Editing a minibinder against a 4'-phosphopantetheinyl transferase superfamily protein

The target, a protein from Kiritimatiellota or possibly one domain of it, has the sequence MKKANSITLWSLRIPEHRDQVPACRDILTSSEHERAARFINAADQERYILCRGMLRRTLSEMLSRDPAAIVFNRNALGKPYLPNRELEFNVSHSRDRLLIAIAADRAVGVDIEFRRDGVPMTAIAKRWFAPAEKEFFQGLEDPQTGFFDIWALKEAYVKARGEGIFRELRSFCVPLPYRSGIPAADTDANWGFQSLEIDPHYSAALVWKKRSFDEDPPEVHIQ

The starting design is a helical minibinder of 64 residues: MEDPEEVARKIFKAFAQGDPAYIKERFLEMAEFLLRELEPEISPETLREAKGAIEKVREFRRRQ

Backbone model:
């Protein structure tokens, strides 16, 4: 059966969903309750409960399965996945923002980054950005935004790959130029890239495994 | 090119002044790597401060 060419993306401001925390708590497993209880800070505990509960609820709806019955495994990098890979998913949060990306039959990676001040952008770029990426963001009117946009694209790529390629990331160049909110021009045979417009103070990105080199970009259903 | 001393000062400020709950593991790993790589070119005082700030965030995360 042919799978739809789409990716589901949940974009949440955590404070706006605090009323969901009790319902999210009710669908967690006993081990997840134990993990939640270890958080010292109440805000961190609520974030964990909301994140895991929303993930379980979303997967439950898409799989038509009891949310508490969904089983997660972890790969060598600690990334959770479904044992039979009925769906692929990835989660990222930064400050009060949470992203959940879900796709059928393809790897997916998502990243969101608050654009904080004081990051040693040049030193980071020297080690982990391709030379073209460094030149690109340093030539922008707002190099900080460009730095974080590229960072989010590269991080989403690492997460979509699911392997520890972090040290070798300098040899990979994200599509340049990118345009926020629009799939990048097709410059890679295996991976699609999209910088996401979530919030003016955040950079966010979505990366997906292409099912064929000439595949049209998936529809991104933001919820 | 960023000066190693200034890199270490930026790391110190980011980890000392930032909310530890908001510092991503990847950034911690990168900061640790940069300090290790640049260590011979960083003054002992600045290096100690930056490493100390990172360790405080690591301790916060271990308690999670």
């Amino acid at each position: 059966m042919k799978k739809a060419n789409s990716i589901t993306l949940w974009s949440l401001r955590i404070p706006e969903h605090r009323d969901q925390v009790p319902a999210c708590r009710d669908i967690l497993t006993s081990s997840e309750h134990e993990r939640a209880a270890r958080f010292i800070n109440a805000a961190d505990q609520e974030r964990y409960i909301l994140c895991r509960g929303m993930l379980r609820r979303t997967l439950s709806e898409m799989l038509s399965r009891d949310p508490a019955a969904i089983v997660f495994n972890r790969n060598a990098l600690g990334k959770p996945y479904l044992p039979n890979r009925e769906l692929e998913f990835n989660v990222s949060h930064s400050r009060d923002r949470l992203l959940i990306a879900i796709a059928a039959d393809r790897a997916v990676g998502v990243d969101i980054e608050f654009r904080r001040d004081g990051v040693p952008m040049t030193a980071i770029a020297k080690r982990w950005f391709a030379p073209a990426e460094k030149e690109f963001f340093q030539g922008l009117e707002d190099p900080q935004t460009g730095f974080f946009d590229i960072w989010a694209l590269k991080e989403a790529y690492v997460k979509a790959r699911g392997e520890g390629i972090f040290r070798e990331l300098r040899s990979f160049c994200v599509p340049l130029p990118y345009r926020s909110g629009i799939p990048a021009a097709d410059t890679d045979a295996n991976w699609g890239f999209q910088s996401l417009e979530i919030d003016p103070h955040y950079s966010a990105a979505l990366v997906w495994k292409k099912r064929s080199f000439d595949e049209d970009p998936p529809e991104v259903h933001i919820q | 090119m960023e000066d190693p001393e200034e890199v270490a000062r930026k790391i110190f400020k980011a980890f000392a002044q930032g909310d530890p709950a908001y510092i991503k593991e990847r950034f911690l790993e990168m900061a640790e790597f940069l300090l290790r790589e640049l260590e011979p070119e960083i003054s002992p005082e600045t290096l100690r401060e930056a490493k100390g700030a990172i360790e405080k965030v690591r301790e916060f995360r271990r308690r999670q």

The site on the target includes a strand surface bearing the acidic Asp111 and Glu113, a loop from Arg116 to Pro120, and a largely hydrophobic helical patch around Ala123, Ile124, Trp128 and Trp151, bordered by Arg127. A further patch runs from Arg38 to Arg47. All structures and outcomes here are computed, with effects on binding predicted by scoring modelled interfaces. Each variant is compared with the current lead, initially the starting design.

The first variant combines Phe27→Tyr, Arg63→Val and Gln64→Leu, and the modelled interface deteriorates. Phe27, in the binder's second helix, lies against the target's Val119 and Pro120, whereas tyrosine hydrogen-bonds to Glu113 and rests on Arg116 and Trp151. The new bond may not repay the lost nonpolar contacts. At the binder's C-terminus, Val63 exchanges the target's Ile40 for Arg38, and Leu64 keeps the glutamine's contacts.

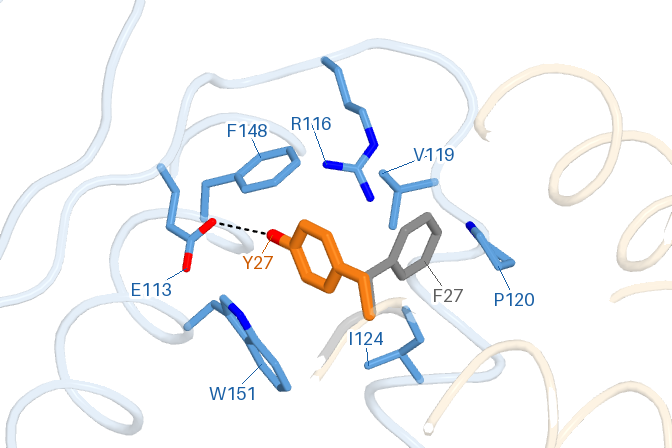
Phe27→Tyr near the target's Glu113, Val119, Pro120 and Trp151, with the old side chain gray, the new one orange and target residues blue. Each close-up shows one of several predicted models, with close polar atoms joined by dashes; the discussion ignores those that don't recur across predictions.

With Phe33→Glu and Phe60→Tyr, the modelled interface improves. In the second helix, Glu33 turns a simple contact with the target's Arg127 into a salt bridge while still touching Trp128. In the third, Phe60 only grazes the target's Asp44, but tyrosine's hydroxyl hydrogen-bonds to it. Each edit gives a charged residue a suitable partner, so either could contribute. Both pass into the current lead.

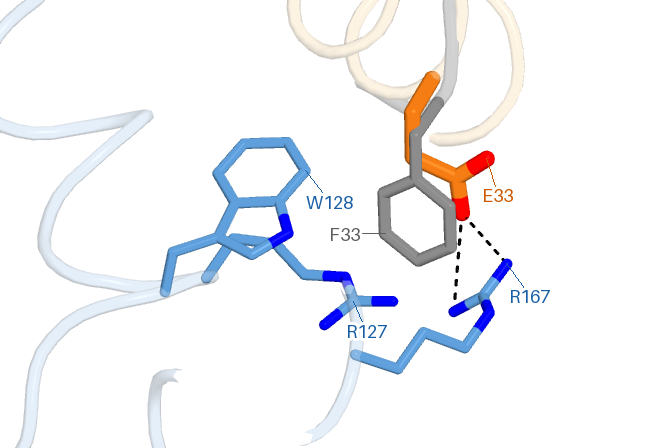
Phe33→Glu beside the target's Arg127 and Trp128.

Tyr22→Ile, Glu37→Arg and Gln64→Trp give a variant that is inferior by the score. Arg37 replaces a salt bridge to the target's Arg127 with a nearby like charge, a plausible source of repulsion. Ile22, in the binder's loop, keeps the contact with the target's Arg95. Trp64 stays against the target's Phe39 but trades hydrogen bonds to Arg35 and Ile40 for one to Arg38.

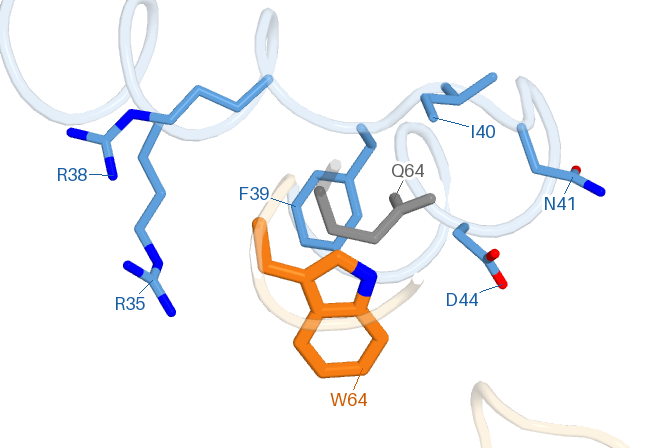
Gln64→Trp near the target's Arg35, Arg38, Phe39 and Ile40.

Under Met1→Arg, Phe27→Ser and Glu37→Trp, the modelled interface deteriorates. Phe27 rests against the target's Arg116 in the current lead, and the small serine makes no lasting contact. Trp37 lies along the target's Arg127 without a salt bridge, and Arg1 gives up a marginal contact with Thr122. Loss of the ring at position 27 is a plausible cause, though it is not isolated.

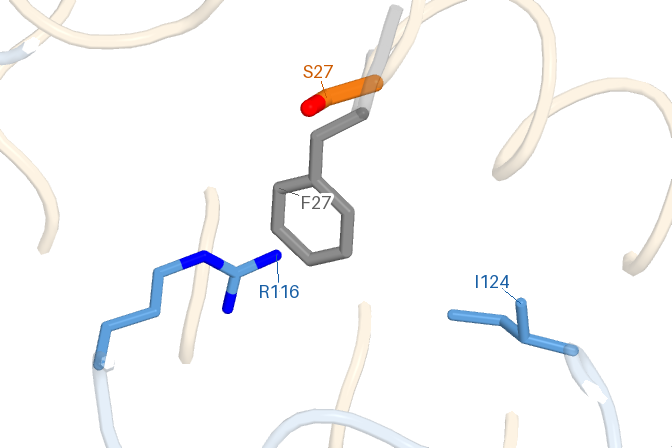
Phe27→Ser with the target's Arg116 and Ile124.

The pair Ala14→Val and Tyr22→Gly is superior by the score. Ala14, in the first helix, has no stable contact, while the larger valine reaches the target's Arg116 and Val119. Gly22 abandons the target's Arg95, and the binder's Lys24 regains a hydrogen bond to Ser92. Added packing, greater freedom in the binder's loop, or both may be responsible. The current lead takes both edits.

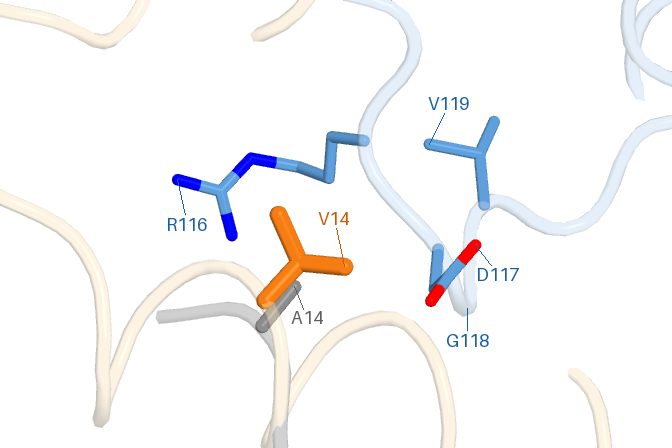
Ala14→Val beside the target's loop from Arg116 to Val119.

When Lys10→Pro is joined with Ala21→Lys, the modelled interface deteriorates sharply. Lys10 lies across the target's Gly118 and Pro120, and proline retains only the latter. The binder's Glu2 and Val7 also lose Pro120, suggesting that proline, which lacks a backbone amide hydrogen, distorts the first helix. Position 21 stays at the fringe, near the target's Asp44.

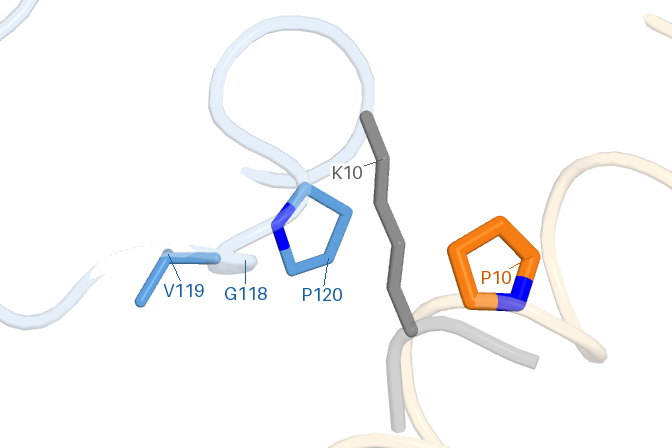
Lys10→Pro with the target's Gly118, Val119 and Pro120.

A variant carrying Val14→Ala, Lys24→Tyr and Met30→Trp is far inferior by the score. No reliable bound arrangement emerges, so only the old contacts can be read. Lys24, in the binder's loop, forms salt bridges with the target's Asp111 and Glu113, which neutral tyrosine cannot replace. Met30 fits against the target's Trp128 and Trp151, where a bulky indole might clash. Alanine shortens the side chain that reached the target's Val119.

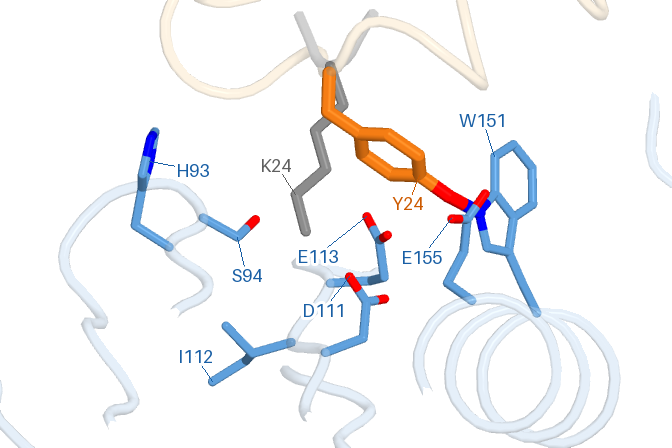
Lys24→Tyr near the target's Asp111, Ile112 and Glu113.

Phe27→Asn with Gln64→Phe proves inferior by the score. In the current lead, Phe27 sits among the target's Val119, Ile124 and Trp151, whereas the smaller, polar asparagine only brushes Trp151. Phe64 keeps the target's Phe39 and adds a backbone hydrogen bond to Arg35, so the vacated hydrophobic space seems the likelier cause.

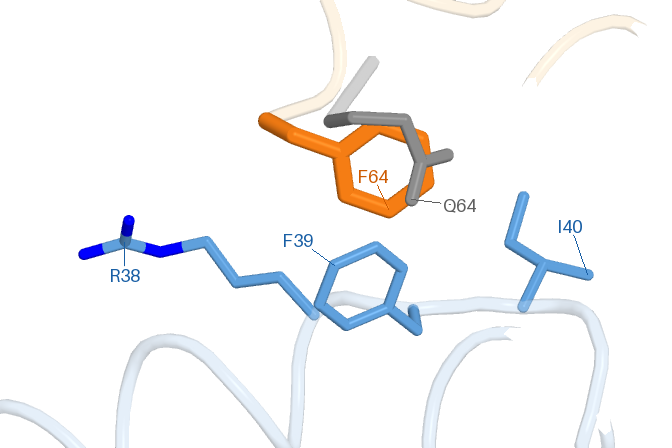
Gln64→Phe beside the target's Arg38, Phe39 and Ile40.

Val14→Ile and Tyr60→Glu leave the modelled interface essentially unchanged, and the current lead stands. Isoleucine touches the target's Arg116 and Val119 just as valine does. Glu60 loses the hydrogen bond to the target's Asp44, suggesting that this bond matters little, unless isoleucine compensates.

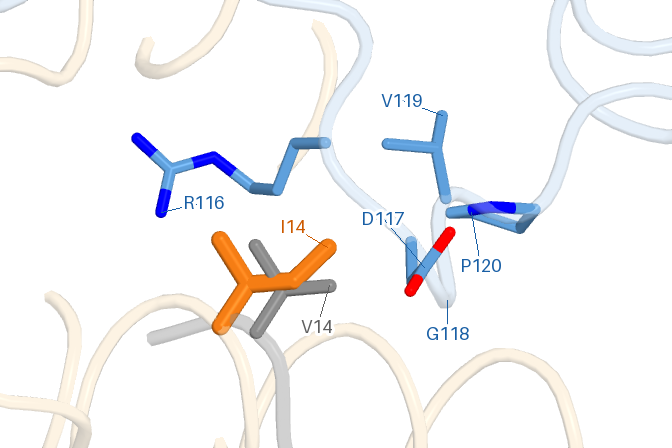
Val14→Ile against the target's loop from Arg116 to Pro120.

With Glu37→Gln and Arg63→Pro, the variant is comparable by the score and is not adopted. Both Gln37 and the binder's Glu33 now lack a salt bridge to the target's Arg127. Pro63 moves from the target's Ile40 to Arg38, and the binder's Gln64 leaves Phe39. These contacts appear dispensable, perhaps because they lie at the exposed rim.

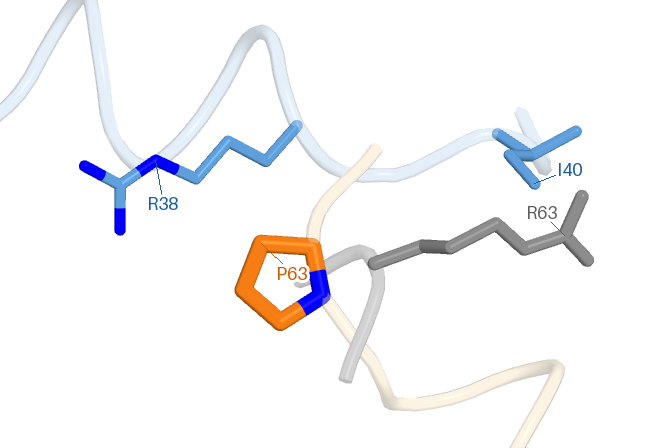
Arg63→Pro near the target's Arg38 and Ile40.

After Lys10→Tyr and Leu34→Ala, the modelled interface deteriorates severely. The binder cannot be placed with confidence, so the new contacts are unknown. Leu34, in the second helix, normally meets the target's Ala123 and Trp128, and alanine probably leaves a gap. A rigid tyrosine may also fit the target's Gly118 and Pro120 less well than flexible lysine.

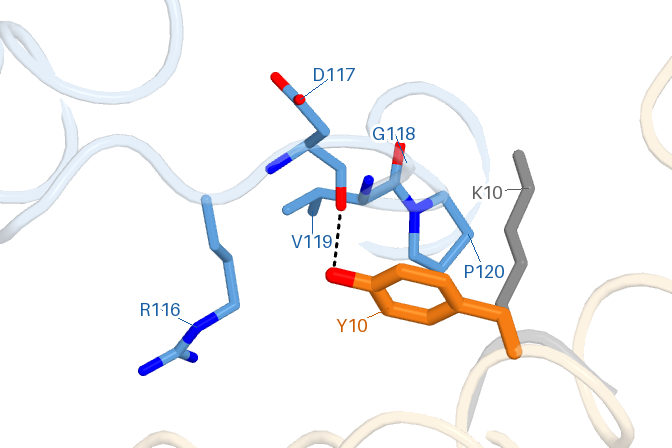
Lys10→Tyr beside the target's loop, including Gly118 and Pro120.

Asp19→Glu together with Glu37→Val makes little difference to the modelled interface, and neither edit is kept. Loop position 19 has no persistent target contact with either acid. Val37 gives up the salt bridge and scarcely reaches the target's Arg127, while the binder's Leu34 gains contact with it. Position 37 again seems not to need a negative charge.

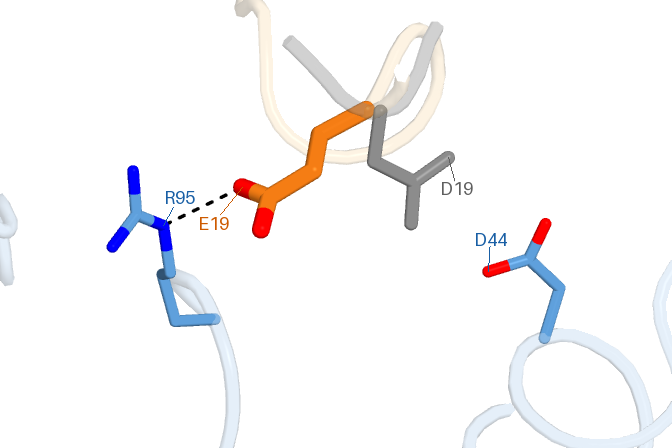
Asp19→Glu with the target's Asp44 and Arg95.

The modelled interface improves with Gln17→Glu, Gly18→Ser and Glu25→Met. Ser18, in the loop after the first helix, hydrogen-bonds to the target's Arg116, where glycine made no stable contact. Positions 17 and 25 stay clear of the target, while the binder's Met30 gains Phe166 and its Arg26 loses Leu169. The new bond is the most direct explanation, although indirect effects remain possible. All three edits enter the current lead.

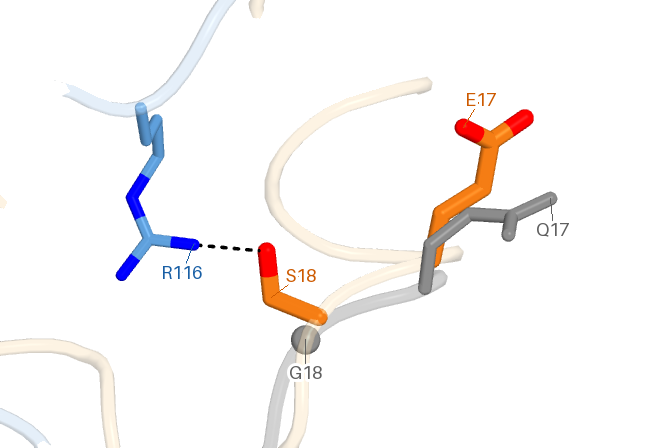
Gly18→Ser and Gln17→Glu with the target's Arg116.

Ser18→Gln paired with Leu34→Thr is markedly inferior by the score. Gln18 preserves the hydrogen bond to the target's Arg116, but the shorter, more polar Thr34 keeps Ala123 and loses Trp128. The binder's Phe27 also loses the target's Ile124, and its Arg26 and Met30 lose Phe166. This pattern suggests that leucine helps seat the whole second helix.

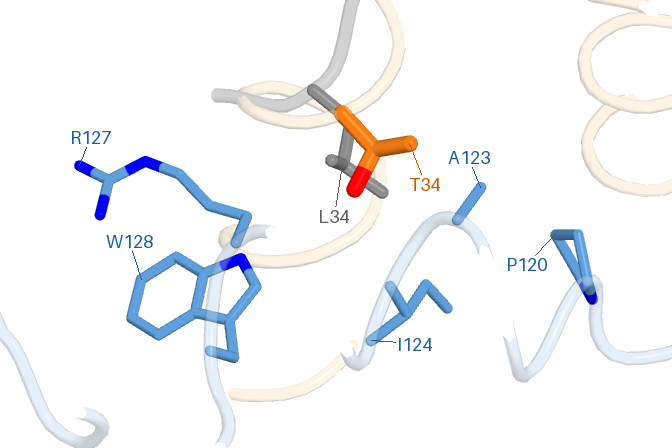
Leu34→Thr near the target's Ala123, Arg127 and Trp128.

Glu2→Asp and Lys24→Tyr cause the modelled interface to deteriorate greatly. Near the binder's N-terminus, the shorter Asp2 still touches the target's Thr122 but loses Pro120 and the hydrogen bonds to the backbone of Thr122 and Ala123. Tyr24 hydrogen-bonds to the target's Asp111, forfeiting the salt bridges and the bonds to Ser92 and Ile112. An uncharged ring probably suits this acidic site poorly, though either edit could be costly.

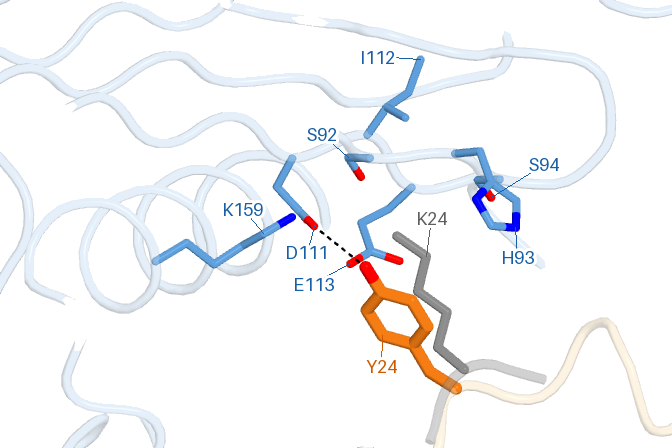
Lys24→Tyr among the target's Ser92, Asp111, Ile112 and Glu113.

The best design overall carries Ala14→Val, Gln17→Glu, Gly18→Ser, Tyr22→Gly, Glu25→Met, Phe33→Glu and Phe60→Tyr. It is far superior to the start by the score, and its interface is predicted with confidence. Its sequence is MEDPEEVARKIFKVFAESDPAGIKMRFLEMAEELLRELEPEISPETLREAKGAIEKVREYRRRQ

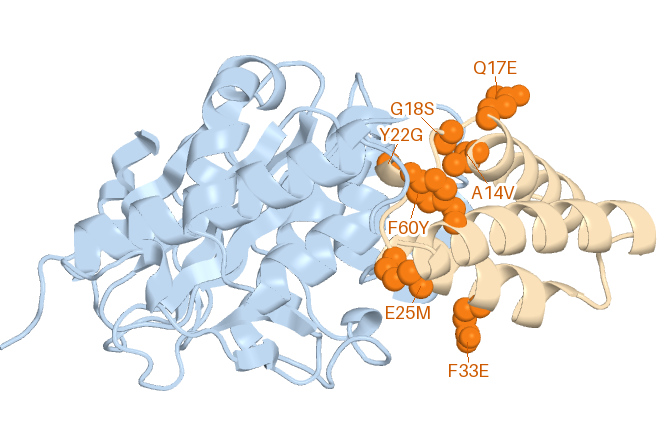
The final complex, with the target pale blue, the binder pale orange and side chains that differ from the start as orange spheres.

Because edits always came in groups, the preferences of individual positions remain inferences. The predictions favor a positive charge at binder position 24, facing the target's Asp111 and Glu113, and a hydrophobic face on the second helix: Phe27 against Val119 and Ile124, Met30 against Trp128 and Trp151, and Leu34 against Ala123 and Trp128. The binder's Arg26, never edited, pairs with the target's Glu155. Along the target's Arg116 to Ala123 stretch, they favor keeping Glu2 and Lys10, with a branched hydrophobic residue at 14 and a hydrogen-bonding one at 18. Gly22, Glu33 and Tyr60 accompany gains, but positions 33, 37, 60 and 63 can lose their contacts at little predicted cost. The predictions argue against tyrosine at 24, small or polar replacements at 27 and 34, proline or tyrosine at 10 and, more tentatively, a positive charge beside the target's Arg127 or bulky hydrophobic residues at 64.